Q: What is the target, and where does the binder sit on it?

A: It is an autophagy-related protein from a flowering plant. The binder, a nanobody, lays its CDR3 loop along an exposed target strand and reaches the neighbouring helices and loops. All structures and outcomes here are computed predictions, plausible but unconfirmed by measurement.

Q: Here is the target sequence: MAKSYFKQENDLEKRKAEAARIREKYTDRIPVIVEKAENSDIPSIDKKKYLVPADLTVGQFVYVIRKRIKLSPEKAIFIFVDNVLPPTGAIMSAIYEEKKDEDGFLYVSYSGENTFGW

And the starting nanobody, numbered sequentially rather than by an antibody scheme: EVQLLESGGGEVQPGGSLRLSCAASGFLVSENWMSWYRQAPGKQREWVSTINTSGKTSYAESVKGRFTISRDNAKNTLYLQMSSLRAEDTAVYYCAKLGSDPVGDYIELELYWGQGTLVTVKP

Modelled complex:
Amino acid sequence: MAKSYFKQENDLEKRKAEAARIREKYTDRIPVIVEKAENSDIPSIDKKKYLVPADLTVGQFVYVIRKRIKLSPEKAIFIFVDNVLPPTGAIMSAIYEEKKDEDGFLYVSYSGENTFGW
Amino acid sequence: EVQLLESGGGEVQPGGSLRLSCAASGFLVSENWMSWYRQAPGKQREWVSTINTSGKTSYAESVKGRFTISRDNAKNTLYLQMSSLRAEDTAVYYCAKLGSDPVGDYIELELYWGQGTLVTVKP
Repeated sequence: MAKSYFKQENDLEKRKAEAARIREKYTDRIPVIVEKAENSDIPSIDKKKYLVPADLTVGQFVYVIRKRIKLSPEKAIFIFVDNVLPPTGAIMSAIYEEKKDEDGFLYVSYSGENTFGW
Repeated sequence: EVQLLESGGGEVQPGGSLRLSCAASGFLVSENWMSWYRQAPGKQREWVSTINTSGKTSYAESVKGRFTISRDNAKNTLYLQMSSLRAEDTAVYYCAKLGSDPVGDYIELELYWGQGTLVTVKP
């Protein structure tokens, strides 16, 4: 399991309570935590918490991350869910239902490297 | 104010072609990721195609090789050229723009779309 700063800074009960409040208030959005993968040169993101529409694609979400970190168009970025690169055409809500954490958040990491780790 | 107006839908025979248009206002199509979605009766809305700001395109597997997304930056208009149409392509087609706004500690993302244009492929 990849290390998460949000999980380190917030205990499980606090995270569960927050995710529950968000899901109740924003019933058509999924709550996503975005964090930089360890040891990546890529710029750090300024906002880590997102409310994502059910039918947004992974590729559209990658675009959001690129914009937030002000990544030059020629530089590569990859996102990982559970250490796996999801297809760019995959729907974020399908990924959420399959890969959400026990706390109710979906955790997404990003990196400038297309490496699954070994 | 973001507005999207889809047009070009209609009735077509299997194997036929249609070109859908999406007139945009309130933002520049050239500076945004633009997408087409569709919703068949009784089904969830599904992604069809996207064109990014650099002009790179992507497609759902079900439409690859048959549909082409494009844009005309001078007219601020998005297009979907559909060919080799099949009965399963029958749906309302939506042009979509991605937006974002801060809400407390969160960034709320939203897909903006218009009323859609109906494409019917006759059996």

The first round is I107W/L109Y/L111G in CDR3. I107 and L109 pair with the backbone of the target strand at K49 and L51, while L111 rests against target D55 and L56. What happens?

A: The variant ranks far lower, and the start remains the incumbent, the best design so far. No reliable placement emerges, so the new contacts are unknown. Two bulky rings may crowd the strand while glycine removes packing, but their effects cannot be separated.

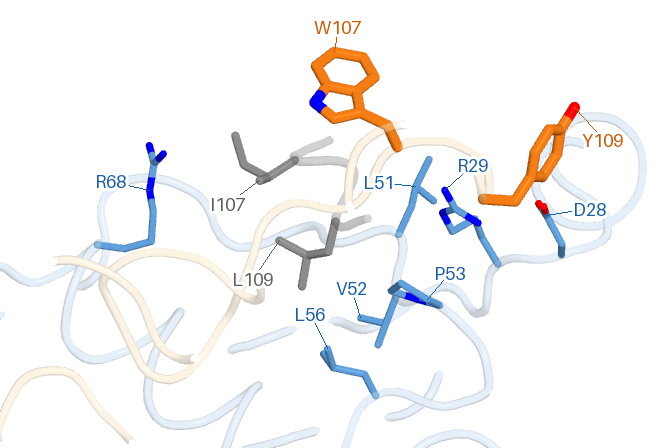
I107W and L109Y are overlaid on the earlier pose near target R29, L51 and R68, with old side chains gray, new ones orange and target residues blue. Here and below, any dashes link polar atoms that lie close in one sampled model; the text counts only contacts that most of the models share.

Q: What about S35G/V103W? S35 in CDR1 hydrogen-bonds to target Q60, and V103 in CDR3 grazes target Y26.

A: This is expected to be a much weaker binder, so the incumbent stays. Again the pose is uncertain. The lost hydroxyl, the added bulk or both could be responsible.

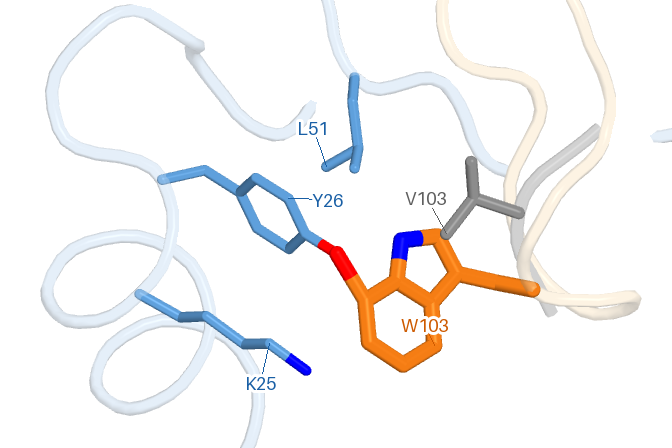
V103W is shown beside target K25, Y26 and L51.

Q: Next is L98I/L111H in CDR3. L98 touches target L56, Q60 and V64, and L111 meets D55 and L56.

A: The pair is predicted to be harmless, but brings no gain and is not kept. I98 loses target V64, while H111 lies against P53 and hydrogen-bonds to D55. The new bond may offset some lost packing.

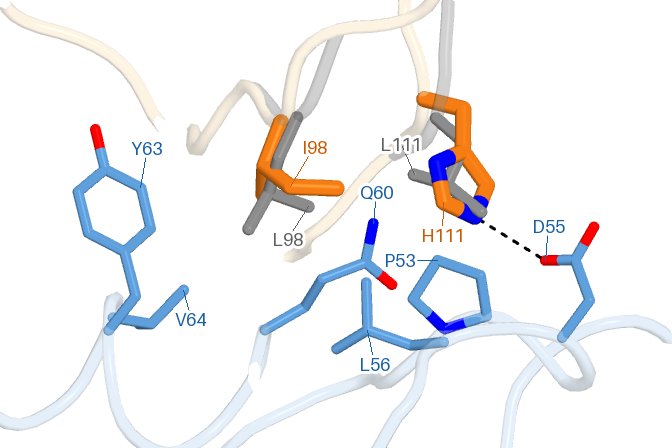
L111H and L98I appear with target P53, D55, L56, Q60 and V64.

Q: And N32Y/T53M, in CDR1 and CDR2? Both original residues only brush target Y63.

A: It ranks about level, leaving the incumbent in place. M53 settles against target Y63, while Y32 merely skims Y63 and K67. Extra contact at this edge seems to add little.

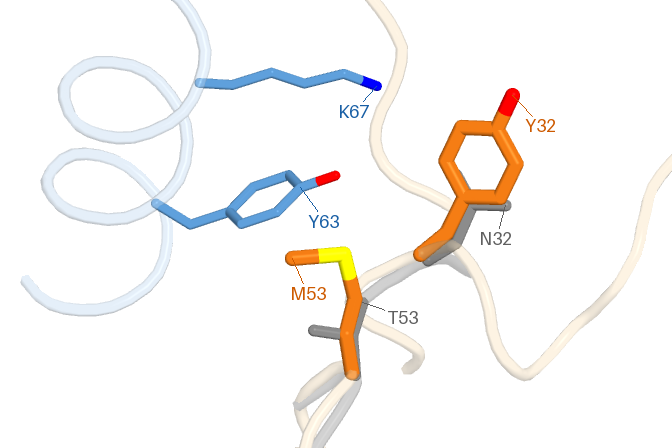
T53M and N32Y are drawn near target Y63 and K67.

Q: How does E110F/L111F fare? In CDR3, E110 forms a salt bridge with target R29, and L111 still contacts D55 and L56.

A: The modelled interaction gets stronger, and this becomes the incumbent. F110 gives up the bridge and hardly reaches the target, whereas F111 nestles against target P53, L56 and Q60. A ring probably fills that patch better than leucine, though the round isolates neither substitution.

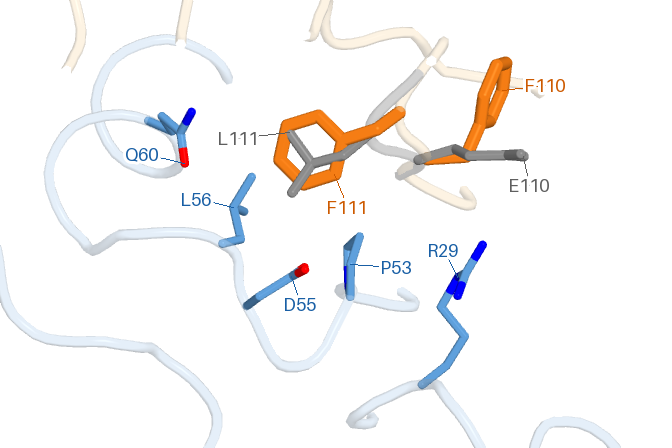
L111F and E110F are shown with target R29, P53, L56 and Q60.

Q: From there comes I107L/F111D. The I107 side chain touches target K47, Y50 and R68, and F111 covers the patch just described.

A: It ranks far lower and is dropped. L107 keeps the strand pairing but loses target K47, and D111 finds no lasting partner. Binder S35 also lets go of target Q60, and binder Y37 of target D55. A carboxylate probably suits neither the nonpolar patch nor the acidic D55 beside it.

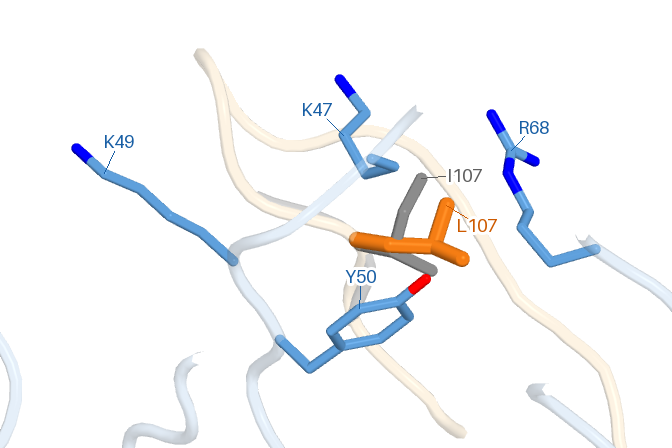
I107L appears among target K47, K49, Y50 and R68.

Q: What of D105E/Y106D/F111W, all in CDR3? D105 bridges to target K49. Y106 hydrogen-bonds to target E18 amid I22, K49, Y50, L51 and F105, while F111 meets P53, L56 and Q60.

A: The combination is predicted to be very harmful, so the incumbent holds. E105 loses its bridge. D106 gains salt bridges to target R21 and K49, but sits near the like-charged E18 and abandons I22, Y50 and F105. W111 retains its patch and adds a hydrogen bond to target D55, making the emptied tyrosine pocket the likeliest cause.

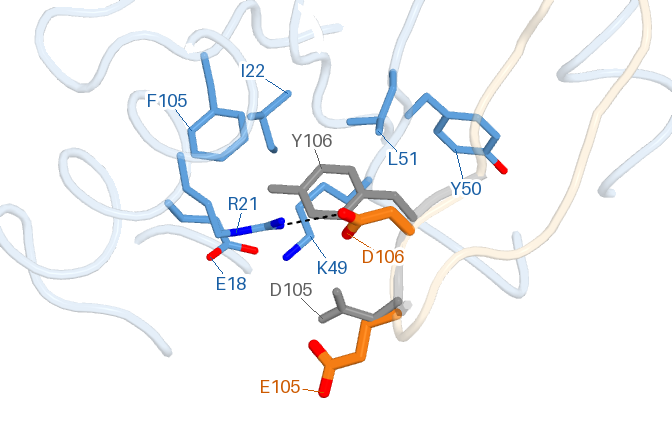
Y106D and D105E are drawn with target E18, R21, I22, K49 and F105.

Q: Then I107L/F111L, again replacing the residues against target K47, Y50 and R68 and against P53, L56 and Q60?

A: This is expected to be a weaker binder and is set aside. L107 keeps the same partners, while L111 trades target Q60 for D55, and binder L98 loses target L56. The decline is milder than with I107L/F111D, suggesting that position 111 prefers leucine to aspartate.

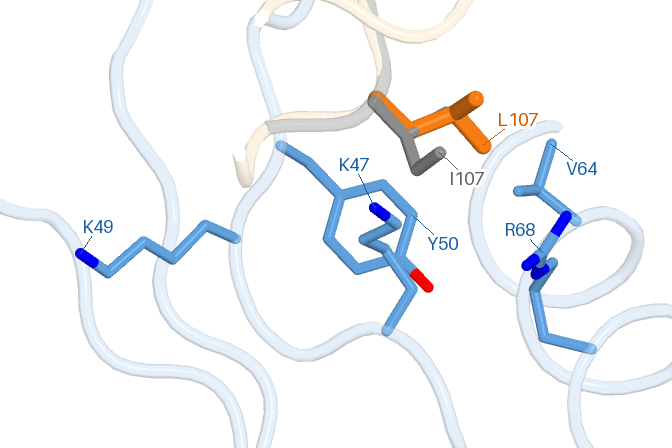
I107L is shown near target K47, Y50, V64 and R68.

Q: What does N32H/L98D do? N32 lightly touches target Y63, and L98 leans on target L56.

A: The modelled interaction gets much weaker, and neither substitution is kept. H32 has no stable contact, and D98 turns to target V64 and a salt bridge with K67. The pose shifts, separating binder W33 and S35 from target Q60. Putting charge at a nonpolar contact plausibly unsettles this region.

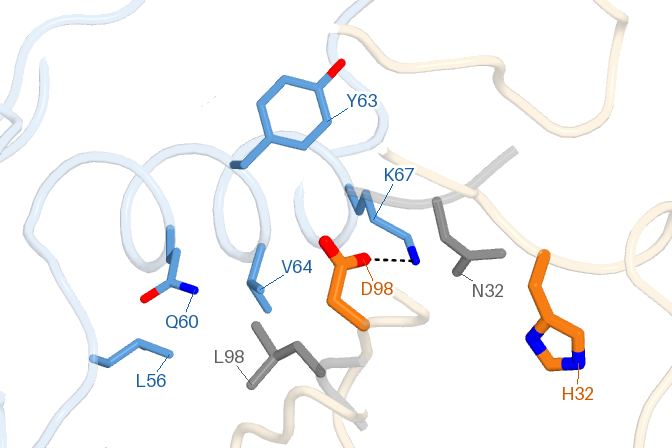
L98D and N32H appear with target L56, Q60, Y63, V64 and K67.

Q: Next is T50R/Y106W. T50 in CDR2 just reaches target Q60, and Y106 fills the pocket by target E18, I22 and F105.

A: It ranks lower, so the incumbent stands. W106 retains the tyrosine's contacts and adds target P31, while R50 only skims T57 and Q60. These contacts do not explain the decline.

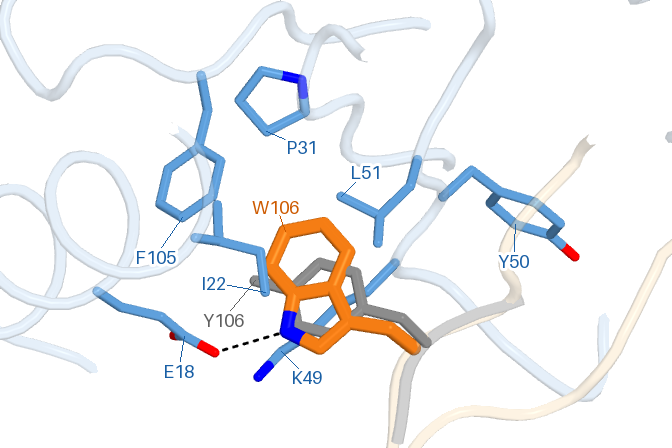
Y106W is drawn among target E18, I22, P31, L51 and F105.

Q: And N52E/D101R, in CDR2 and CDR3? Neither original residue touches the target consistently.

A: Together they are predicted to be helpful, and both join the incumbent. E52 still has no regular partner, and R101 comes near target R29, a like charge. The contacts offer no clear reason for the gain.

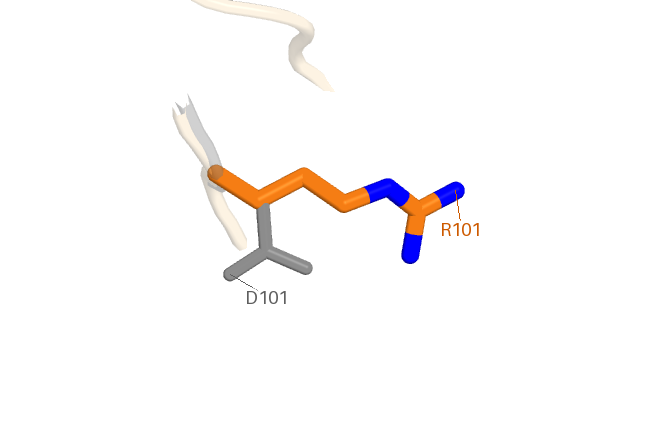
D101R is shown with no target residue close enough to draw.

Q: How about W33L/V103G/I107E? W33 in CDR1 covers target G59, Q60 and Y63, V103 grazes Y26, and I107 lies against K47, Y50 and R68.

A: This is expected to be a stronger binder and becomes the incumbent. E107 preserves the strand pairing and forms a salt bridge with target R68. L33 keeps target Q60 and Y63, and G103 still grazes Y26. Binder T50 now hydrogen-bonds to target Q60, and binder E52 and T53 meet target Y63. The acid may suit its basic surroundings, and the smaller leucine may let CDR2 approach, but no substitution earns sole credit.

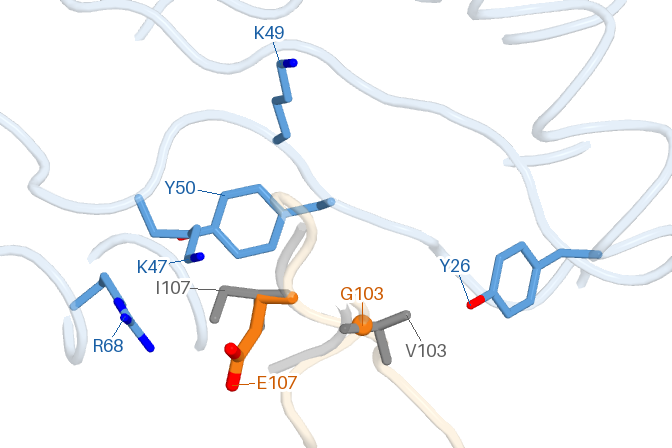
I107E and V103G appear with target Y26, K47, Y50 and R68.

Q: What follows from S35Y/Y106E? S35 hydrogen-bonds to target Q60, and Y106 occupies its pocket beside target E18.

A: The variant ranks far lower and is discarded. Y35 touches target Q60 without the hydrogen bond. E106 bridges to target R21, but approaches the acidic E18 and loses most of the pocket. As with aspartate, a salt bridge seems a poor exchange for the ring, though S35Y may contribute.

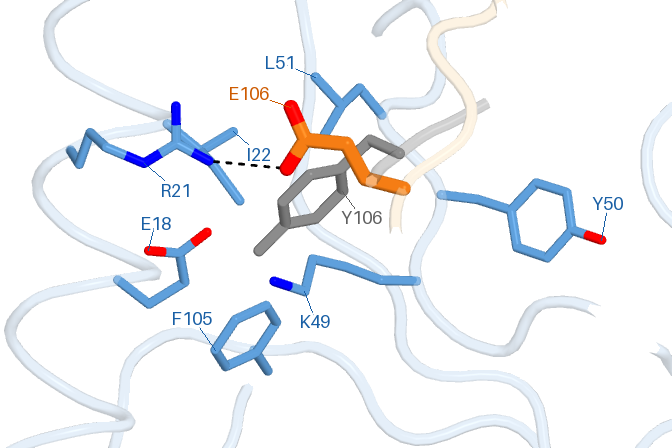
Y106E is shown with target E18, R21, I22, K49 and F105.

Q: Consider T53W/G103R/E108M. T53 contacts target Y63, G103 brushes Y26, and E108 lies along Y26 and L51 while bridging to R29.

A: The set is predicted to be very harmful and is not carried forward. W53 stays on target Y63. R103 hydrogen-bonds to target Y26 but nears the positive K25, and M108 touches R29 without a salt bridge. Adding a base and removing an acid probably works against this positive surface.

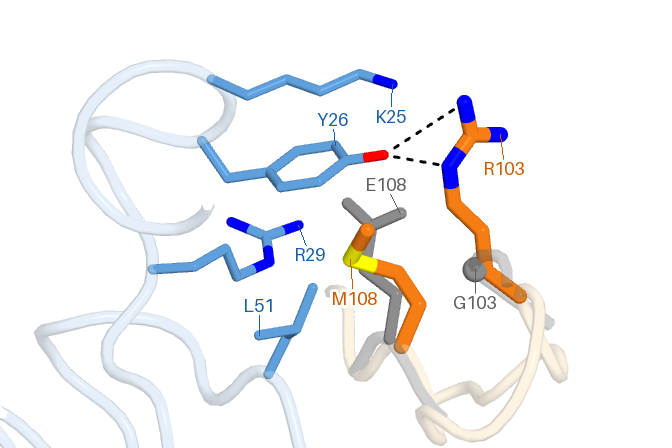
E108M and G103R are drawn beside target K25, Y26, R29 and L51.

Q: And R101K/E107I? R101 sits near target R29, while E107 touches K47 and Y50 and bridges to R68.

A: The modelled interaction is essentially unchanged, so the incumbent remains. K101 has no persistent contact, and I107 keeps the strand pairing while resting against target K47, Y50 and R68. The salt bridge at 107 therefore looks dispensable, unless R101K masks its loss.

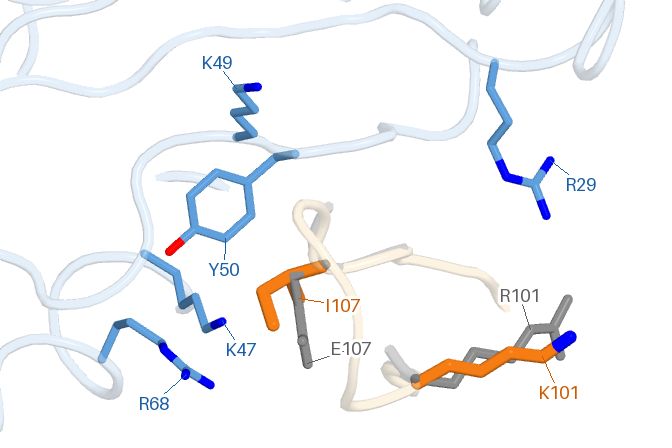
E107I and R101K appear with target R29, K47, Y50 and R68.

Q: Which design comes out best overall?

A: The one carrying W33L/N52E/D101R/V103G/I107E/E110F/L111F, which ranks far higher than the start and has a confidently predicted interface. Its sequence is: EVQLLESGGGEVQPGGSLRLSCAASGFLVSENLMSWYRQAPGKQREWVSTIETSGKTSYAESVKGRFTISRDNAKNTLYLQMSSLRAEDTAVYYCAKLGSRPGGDYEELFFYWGQGTLVTVKP

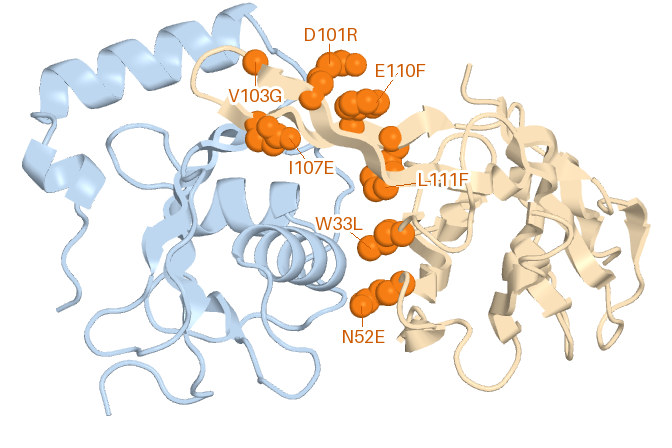
The whole final complex shows the target in pale blue, the binder in pale orange and side chains that differ from the start as orange spheres.

Q: So what does this target want from a binder?

A: The predictions favor a CDR3 whose positions 107 and 109 pair with the backbone of target K49 and L51. Nonpolar anchors surround that pairing: tyrosine at 106 in the pocket by target I22 and F105, leucine at 109 against F61 and V64, phenylalanine at 111 over P53 and L56, and an aliphatic residue at 98. Acids at binder 105 and 108 complement target K49 and R29, while 107 accepts glutamate or isoleucine. Outside CDR3, the favored design holds target Q60 through hydrogen bonds from binder S35, Y37 and T50, with L33 alongside.

The predictions disfavor variants with acids at binder 98, 106 or 111, large rings at both 107 and 109, a replaced S35, or more positive charge at 103 and 108. Each of these came with other substitutions, so the warnings are inferences, but new salt bridges repeatedly fail to make up for lost nonpolar packing.